# Shaping a minibinder's interface with diaminopimelate epimerase

The target is bacterial diaminopimelate epimerase.

Target sequence: MHFTKWHGLGNDFVIINSKTEPISDYRQQALAVCDRNFGIGADGLVVILPSDIADFKMRIFNSDGSEADMCGNATRCVARYLYETGLTDKTTITLDTLAGIITPELIFDQNTLATVKVDMGEPKLTRGETPMTGNAVEKTINAAIEVGGQTYRVTALSMGNPHCVIFVDDVAAVDLAAIGPKIETHALFPRKTNVEFIQVVDRQTLRMRVWERGAGITKACGTGASAALVAAVLNGHTDRQATVKLDGGDLFIHWADNNHIYKSGPAVEVFRGEYLL

Starting minibinder: MILEVRSEGGYKYSLIKDVVKAEAIFTDEEDRLELTTSRGSRLILELTRENVESVLRQFEEQQ

A model of the two together, with the target as the first chain:
């Protein structure tokens, strides 16, 4: 099996082309190739397929064989893979996914591929859209909530999933494992929430730590970084664009005039080769 | 056994493999590393010569 291995912010993927690497069972193949001891080793297997409605179809299988709808780190890796392997000469690529059509754009600095930009959609700012309990049309900006006898100032929104953003002086001082699950499951969030602790470095720079809904502490969260930028703008901390520094690396977030959030981040080839059973 | 390579941009990637054999293949056109696991599976990697030599040194040091 010919493959190329990539990572985006430490989230690694094996990418294969279905036209050159025919596979009858993608779930079983993901279990085998993602194994870090006997396989290639990855967080997931990405399969590139033909599409009738987009430039390519992308399917993502987690290391446990389950299928993911979409992944922002995989999306950036696939966009770079398709261009660098010559499967397309387009710099704006449409991908057919279980989450719908997504449109990564390759960004060049002086003829060198610098980053991959993805449209994250529009932020949803009302309590009904987040979702949160209470008045459905009200926004939650720097609002007080009680968690375990402490008061937190939160800004909450949706990027297609719920986010609860909290500004602090020092993110390294936050006991995220202690407080994260309590906010995630707070009664105000009927579908739980992602929890972002944000340190404002300057008007163009945020530092983030995240407790992801159902996952715990993670090194990178693209929707979390998007929510953090929106919350920072709404609280007057940043301009409508900033770098969000994560444990896994940096994401550039832009809240554009069309109300769309654009996320730009790296995609890195690790190695390529052949895997033989 | 833990074997490490450097990717583009200096990122270190750990190859945590059950490796029983490692062999370099150097040609005029490409440099490759072949890893064989205890289960007989093979991983043939296209790497820089520096990375191939580094992984071979790591493998020999862990024998």
């Amino acid at each position: 099996m010919h493959f190329t291995k990539w990572h985006g912010l430490g989230n690694d993927f094996v990418i294969i082309n279905s036209k050159t690497e025919p596979i009858s069972d993608y779930r079983q193949q993901a279990l085998a190739v993602c194994d870090r001891n006997f396989g290639i080793g990855a967080d997931g297997l990405v399969v590139i397929l033909p599409s009738d409605i987009a430039d390519f179809k992308m399917r993502i299988f987690n290391s446990d064989g389950s299928e993911a709808d979409m992944c922002g780190n995989a999306t950036r890796c696939v966009a770079r893979y398709l261009y660098e392997t010559g499967l397309t000469d387009k710099t704006t690529i449409t991908l057919d996914t279980l989450a719908g059509i997504i449109t990564p754009e390759l960004i060049f600095d002086q003829n060198t591929l610098a980053t991959v930009k993805v449209d994250m959609g529009e932020p949803k700012l009302t309590r009904g859209e987040t979702p949160m309990t209470g008045n459905a049309v009200e926004k939650t900006i720097n609002a007080a909530i009680e968690v375990g006898g402490q008061t937190y100032r939160v800004t909450a929104l949706s990027m297609g999933n719920p986010h609860c953003v909290i500004f602090v002086d020092d993110v390294a001082a936050v006991d995220l494992a202690a407080i994260g699950p309590k906010i995630e499951t707070h009664a105000l969030f009927p579908r739980k929430t992602n929890v972002e602790f944000i340190q404002v470095v300057d008007r163009q720079t945020l530092r983030m730590r995240v407790w992801e809904r159902g996952a715990g502490i993670t090194k990178a969260c693209g929707t979390g970084a998007s929510a953090a930028l929106v919350a920072a703008v709404l609280n007057g901390h940043t301009d409508r664009q900033a770098t969000v520094k994560l444990d896994g690396g940096d994401l550039f977030i832009h809240w554009a005039d069309n109300n769309h959030i654009y996320k730009s981040g790296p995609a890195v080839e690790v190695f390529r080769g052949e895997y033989l059973l | 056994m833990i074997l490490e390579v450097r990717s583009e941009g200096g990122y270190k990637y750990s190859l945590i493999k059950d490796v029983v054999k490692a062999e370099a293949i150097f040609t005029d056109e490409e440099d490759r590393l072949e890893l064989t696991t205890s289960r007989g599976s093979r991983l043939i990697l296209e790497l820089t010569r520096e990375n191939v030599e580094s992984v071979l040194r790591q493998f020999e040091e862990q024998q």

All structures and effects described here come from computation, and none has been measured in an experiment.

## The binder's strands and the loops beside them

The first variant combines Arg42Val and Leu45Val in the binder's fifth strand, and the result is a large predicted loss. In the starting design, Arg42 pairs backbone to backbone with the target's Leu276 and packs against it, while Leu45 rests on the target's Phe271. The variant cannot be placed reliably on the target. Valine suits a strand but may be too short for one or both contacts. The starting design remains the template, the best design so far, on which the next variant is built.

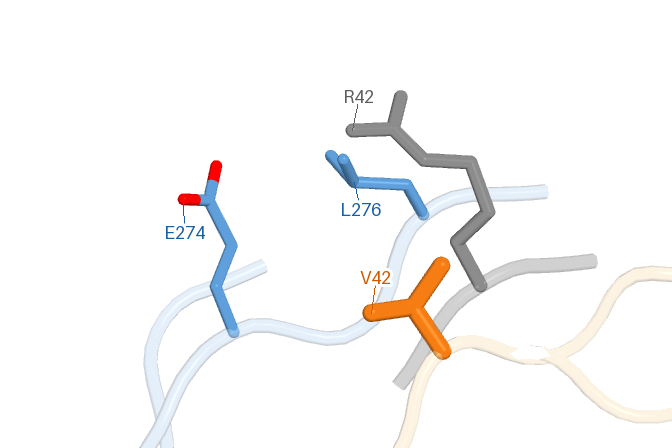
Arg42Val near target Glu274 and Leu276, overlaid on the earlier pose, with the old side chain gray, the new one orange and target residues blue. In every panel, a dashed line is a polar contact in that particular model; the discussion ignores those that don't recur across predictions.

Glu8Lys, Ser14Pro and Leu56Val together give a predicted gain. Glu8, in a binder loop, only grazes the target's Arg80 and Val268, and the lysine replacing it finds no lasting partner. Position 14 in the second strand and position 56 in the helix make no stable target contact before or after. The binder's Lys17 does acquire a backbone hydrogen bond with the target's Arg36, but contacts at the substituted sites do not explain the gain. All three substitutions enter the template.

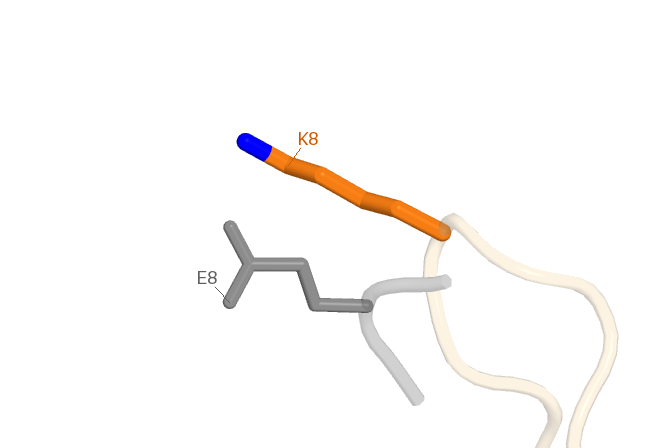
Glu8Lys, with the old binder overlaid on the new pose and no target residue near enough to draw.

Next come Tyr13Trp in the second strand and Lys17Thr in the following loop, for a predicted gain. Tyr13 hydrogen bonds to the target's His7 and packs on His7 and Val270. Tryptophan gives up that bond but extends the packing to the target's Lys5 and Asp12, plausibly because its larger ring system covers more of this surface. At position 17, a backbone bond with the target's Arg36 and packing on Asn37 give way to a hydrogen bond with the Asn37 backbone. Either substitution could be responsible, and both are carried forward.

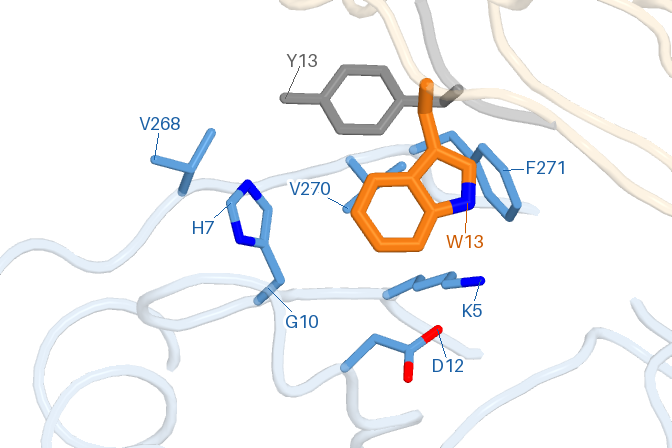
Tyr13Trp among target Lys5, His7, Asp12 and Val270.

Changing the same positions to give Trp13Asp and Thr17Gln brings a predicted loss. Asp13 forms a salt bridge with the target's Lys5 and still touches Val270, but it loses the packing on His7 and brings its negative charge close to the target's Asp12. Gln17 bonds to the backbone of the target's Gly39 instead of Asn37. A salt bridge may be poor compensation for lost aromatic packing when a like charge sits next door. The template keeps Trp13 and Thr17.

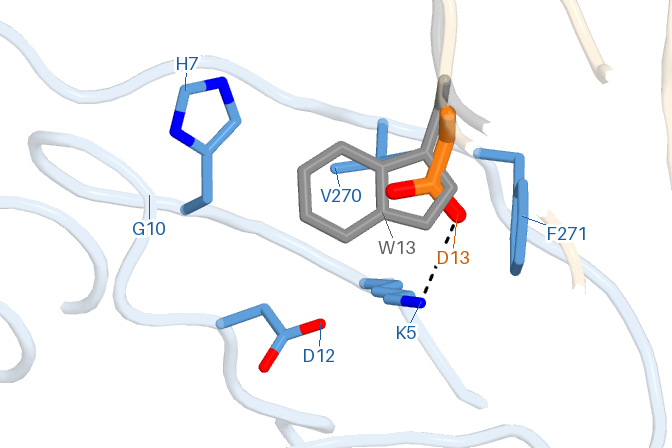
Trp13Asp beside target Lys5, His7, Asp12 and Val270.

## Around the target's Phe38 loop and Phe271

With Arg39Tyr and Leu43His, the predicted loss is large. In the template, Arg39 lies in a loop against the target's Phe38, and Leu43 reaches from the fifth strand to the target's Phe3 and Ile40. No dependable binding arrangement emerges for the variant, which is set aside. A polar histidine ring seems a poor match for the hydrophobic partners of position 43, although the tyrosine may also contribute.

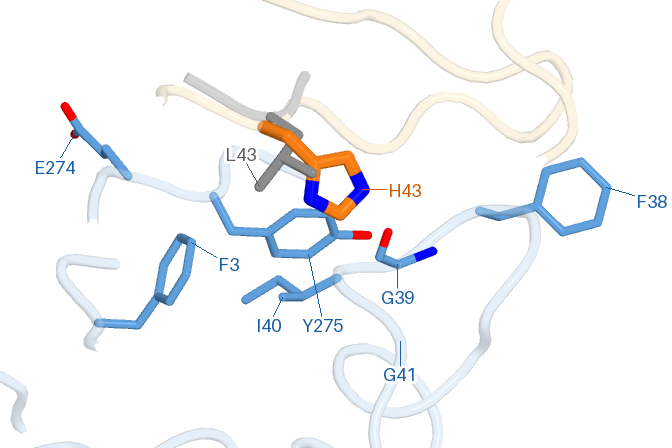
Leu43His near target Phe3, Ile40 and Tyr275, overlaid on the earlier pose.

Thr17Asp paired with Leu47Ala produces a large predicted loss. Thr17 supplies the hydrogen bond to the target's Asn37 backbone, whereas Leu47, in the loop after the fifth strand, only brushes the target's Phe271. The variant's position on the target is uncertain, so its contacts cannot be read. Aspartate lacks threonine's hydroxyl donor, and alanine might remove support that leucine gives to the binder's own fold. Neither is kept.

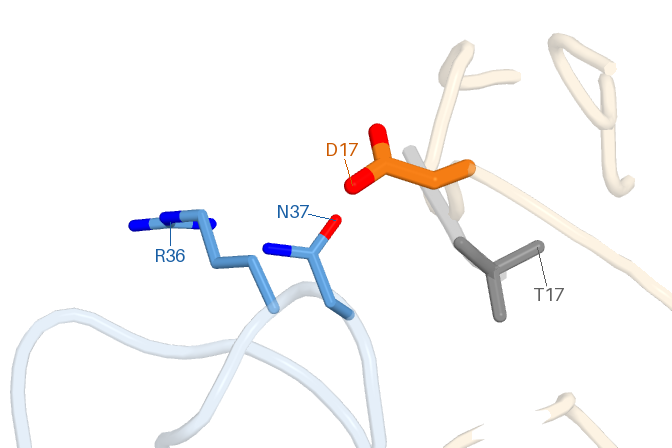
Thr17Asp near target Arg36 and Asn37, overlaid on the earlier pose.

A variant carrying Thr17Phe, Ser41Asp and Glu46Asp shows a large predicted loss. Phe17 packs on the target's Gly39 but drops the bond to Asn37. In the fifth strand, Ser41 hydrogen bonds to the target's Phe38 backbone and packs on Tyr275; aspartate does neither and touches Leu277 instead. Asp46 preserves the backbone pairing with the target's Arg272 but loses the packing against it.

The binder's Thr37 and Asp18 also lose packing on the target's Phe38 and Asn37, respectively. New contacts elsewhere, including a salt bridge from the binder's Arg32 to the target's Glu274, apparently cannot offset the looser hold on this loop. The template is unchanged.

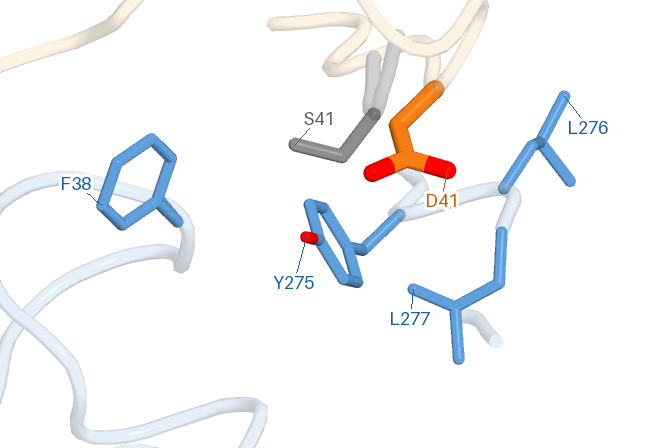
Ser41Asp beside target Phe38, Tyr275, Leu276 and Leu277.

Arg39Val and Ile44Asn lead to a predicted loss. Valine still packs on the target's Phe38, and asparagine retains the fifth strand's backbone bond with the target's Glu274, so the contacts offer little explanation. Asparagine generally favors strands less than isoleucine does and might make this one less stable. The pair is not adopted.

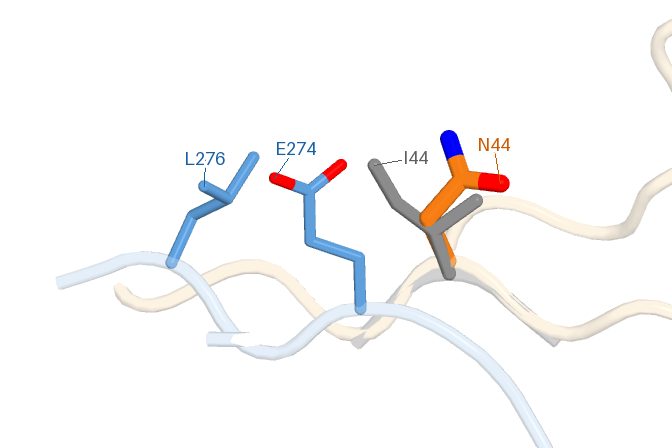
Ile44Asn opposite target Glu274 and Leu276.

The outcome of Trp13Tyr with Leu47Asn is a large predicted loss. The variant has no well-defined placement in which to follow the packing of position 13 around the target's His7 or the light touch of position 47 on Phe271. Earlier templates bind in the models with Tyr13, which casts more suspicion on Asn47. Both replacements of Leu47 accompany large losses, suggesting a role beyond its slight contact, though neither is made alone. The template stays as it is.

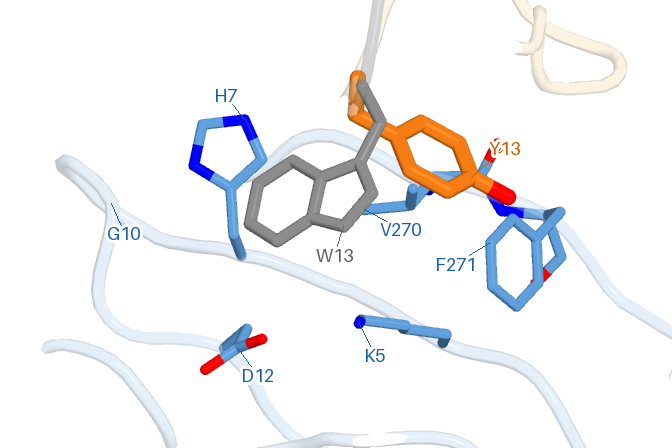
Trp13Tyr near target Lys5, His7, Asp12 and Val270, overlaid on the earlier pose.

Arg39Asn and Leu45Ile leave predicted binding essentially unchanged. Asparagine takes over the packing on the target's Phe38, and isoleucine that on Phe271. Position 39 therefore seems not to need a positive charge. Isoleucine matches leucine in size and hydrophobicity, which may be why it is tolerated where the valine variant fares badly. The template retains Arg39 and Leu45.

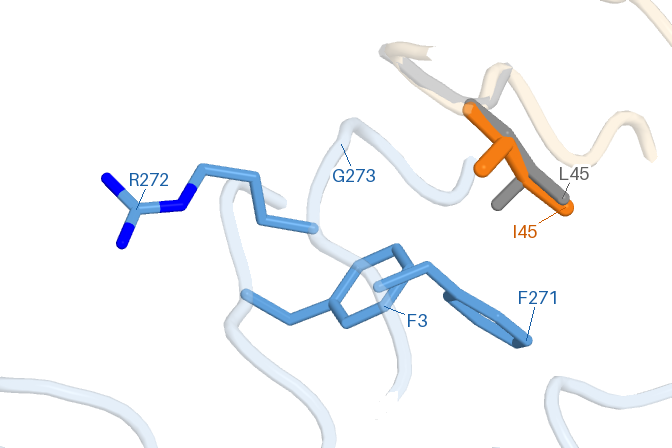
Leu45Ile near target Phe3, Phe271, Arg272 and Gly273.

## From the target's His7 to its last strand

Tyr11Glu in the second strand and Ile16Pro in the following loop yield a predicted gain. Glutamate keeps a hydrogen bond to the target's His7, for which a carboxylate is a good acceptor, while giving up tyrosine's packing on His7 and Val268. Ile16 only skims the target's Arg36 and Asn37; proline is just as light a presence but also approaches Gly39 and Ile40, and it may stiffen the binder's loop.

Elsewhere, the binder's Val5, Ser7 and Lys8 gain packing on the target's Phe271, Val270 and Glu269, respectively. This suggests closer seating of that part of the binder, without showing which substitution causes it. Both join the template.

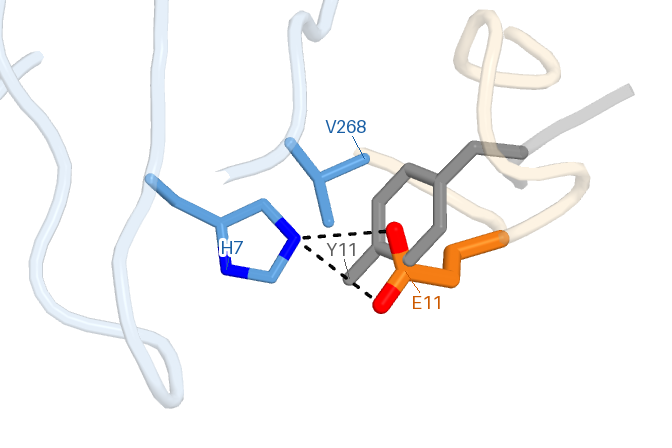
Tyr11Glu beside target His7 and Val268.

Introducing Lys8Gly and Leu45Lys causes a large predicted loss. In the current template, Lys8 packs on the target's Glu269, forms a salt bridge with it and makes a backbone bond with Val270, though it also lies near the like-charged Arg272. The variant does not settle convincingly on the target. Glycine removes the side chain needed for the salt bridge, and Lys45 puts a charge where leucine meets the target's Phe271. Either could be damaging, and both are discarded.

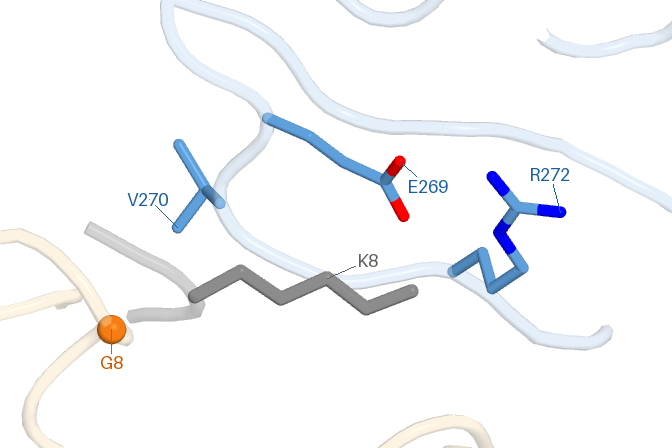
Lys8Gly near target Glu269, Val270 and Arg272, overlaid on the earlier pose.

Ser41Glu with Leu43Ile makes no appreciable predicted difference. Glu41 loses serine's bond to the target's Phe38 backbone but packs on Phe38 while retaining Tyr275 and Leu277. Ile43 stays on the target's Ile40 and trades Phe3 for Gly39 and Tyr275. The serine bond thus appears replaceable, perhaps because glutamate, being longer than aspartate, can offer packing in exchange. The template keeps Ser41 and Leu43.

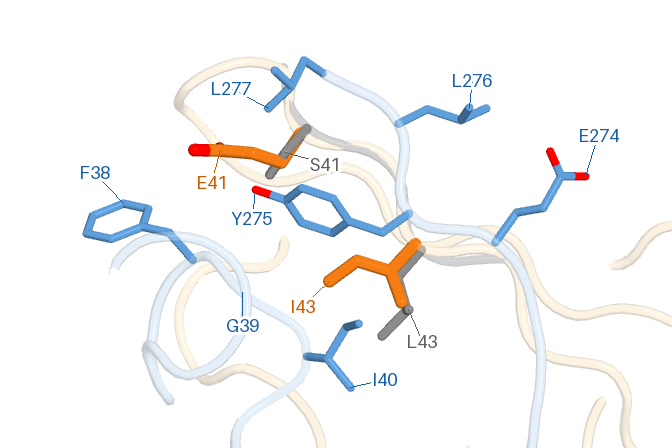
Leu43Ile and Ser41Glu among target Phe38, Gly39, Ile40, Tyr275 and Leu277.

Predicted binding holds about level with Arg39Asn and Ile44Trp. Asn39 again packs on the target's Phe38. Trp44 preserves the backbone bond with the target's Glu274 and adds packing on Glu274 and Leu276. The extra contact brings no evident benefit, so the backbone may matter most at this position. Neither substitution is taken up.

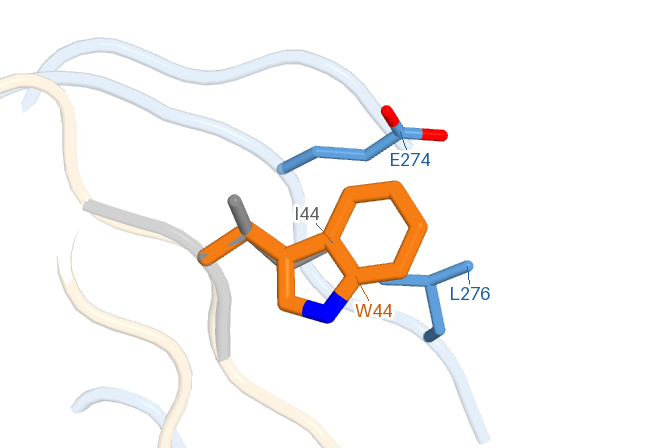
Ile44Trp beside target Glu274 and Leu276.

For Arg42Lys and Glu46Ile, the prediction is much the same as for the template. Lysine reproduces arginine's backbone bond and packing with the target's Leu276, probably because both have long aliphatic stems. Ile46 retains the backbone bond with the target's Arg272 but not the packing, which suggests that glutamate's side chain is dispensable. The template is retained.

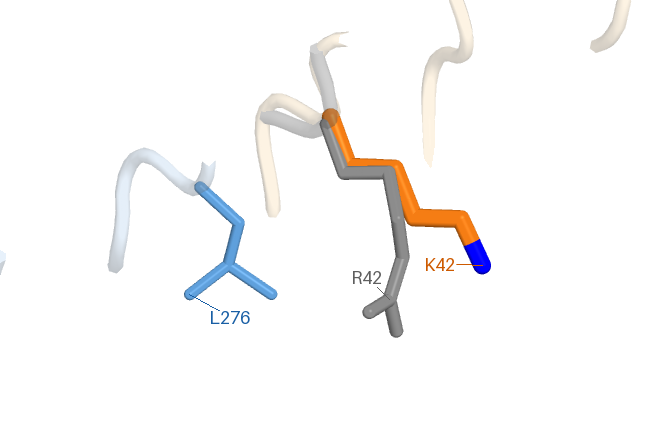
Arg42Lys beside target Leu276.

## The whole interface

The best design carries Glu8Lys, Tyr11Glu, Tyr13Trp, Ser14Pro, Ile16Pro, Lys17Thr and Leu56Val. It shows a large predicted gain over the starting design, and its interface is modelled with confidence.

Final sequence: MILEVRSKGGEKWPLPTDVVKAEAIFTDEEDRLELTTSRGSRLILELTRENVESVVRQFEEQQ

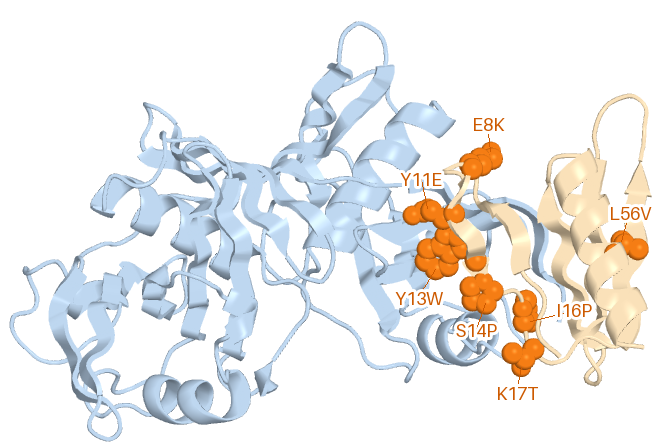
The final complex, with the target pale blue, the binder pale orange and side chains that differ from the start shown as orange spheres.

The predictions favor a binder strand whose positions 42, 44 and 46 pair through the backbone with the target's Leu276, Glu274 and Arg272. Position 42 does well with a long side chain, while 44 accepts isoleucine or tryptophan and 46 accepts glutamate or isoleucine. Leucine or isoleucine suits position 43, against the target's Ile40, and position 45, against Phe271, which the binder's Val5 and Leu15 also cover.

At the target's Arg36 to Ile40 loop, the favored design offers hydrogen bonds from Thr17, Asp18 and Ser41, and surrounds Phe38 with Asp18, Thr37 and Arg39. Asparagine also serves at 39, and glutamate at 41 alongside Ile43. Near the target's His7 and Val270, the predictions favor a broad aromatic at binder position 13 and a hydrogen bonding partner at 11, with Lys8 reaching the target's Glu269.

The predicted losses argue against an acid at position 13 beside the target's Asp12, polar or charged residues at 43 and 45, shortening 42 and 45 together, and replacing Thr17 or Leu47 with the residues tried. Because every variant combines substitutions, these preferences for individual positions remain inferences.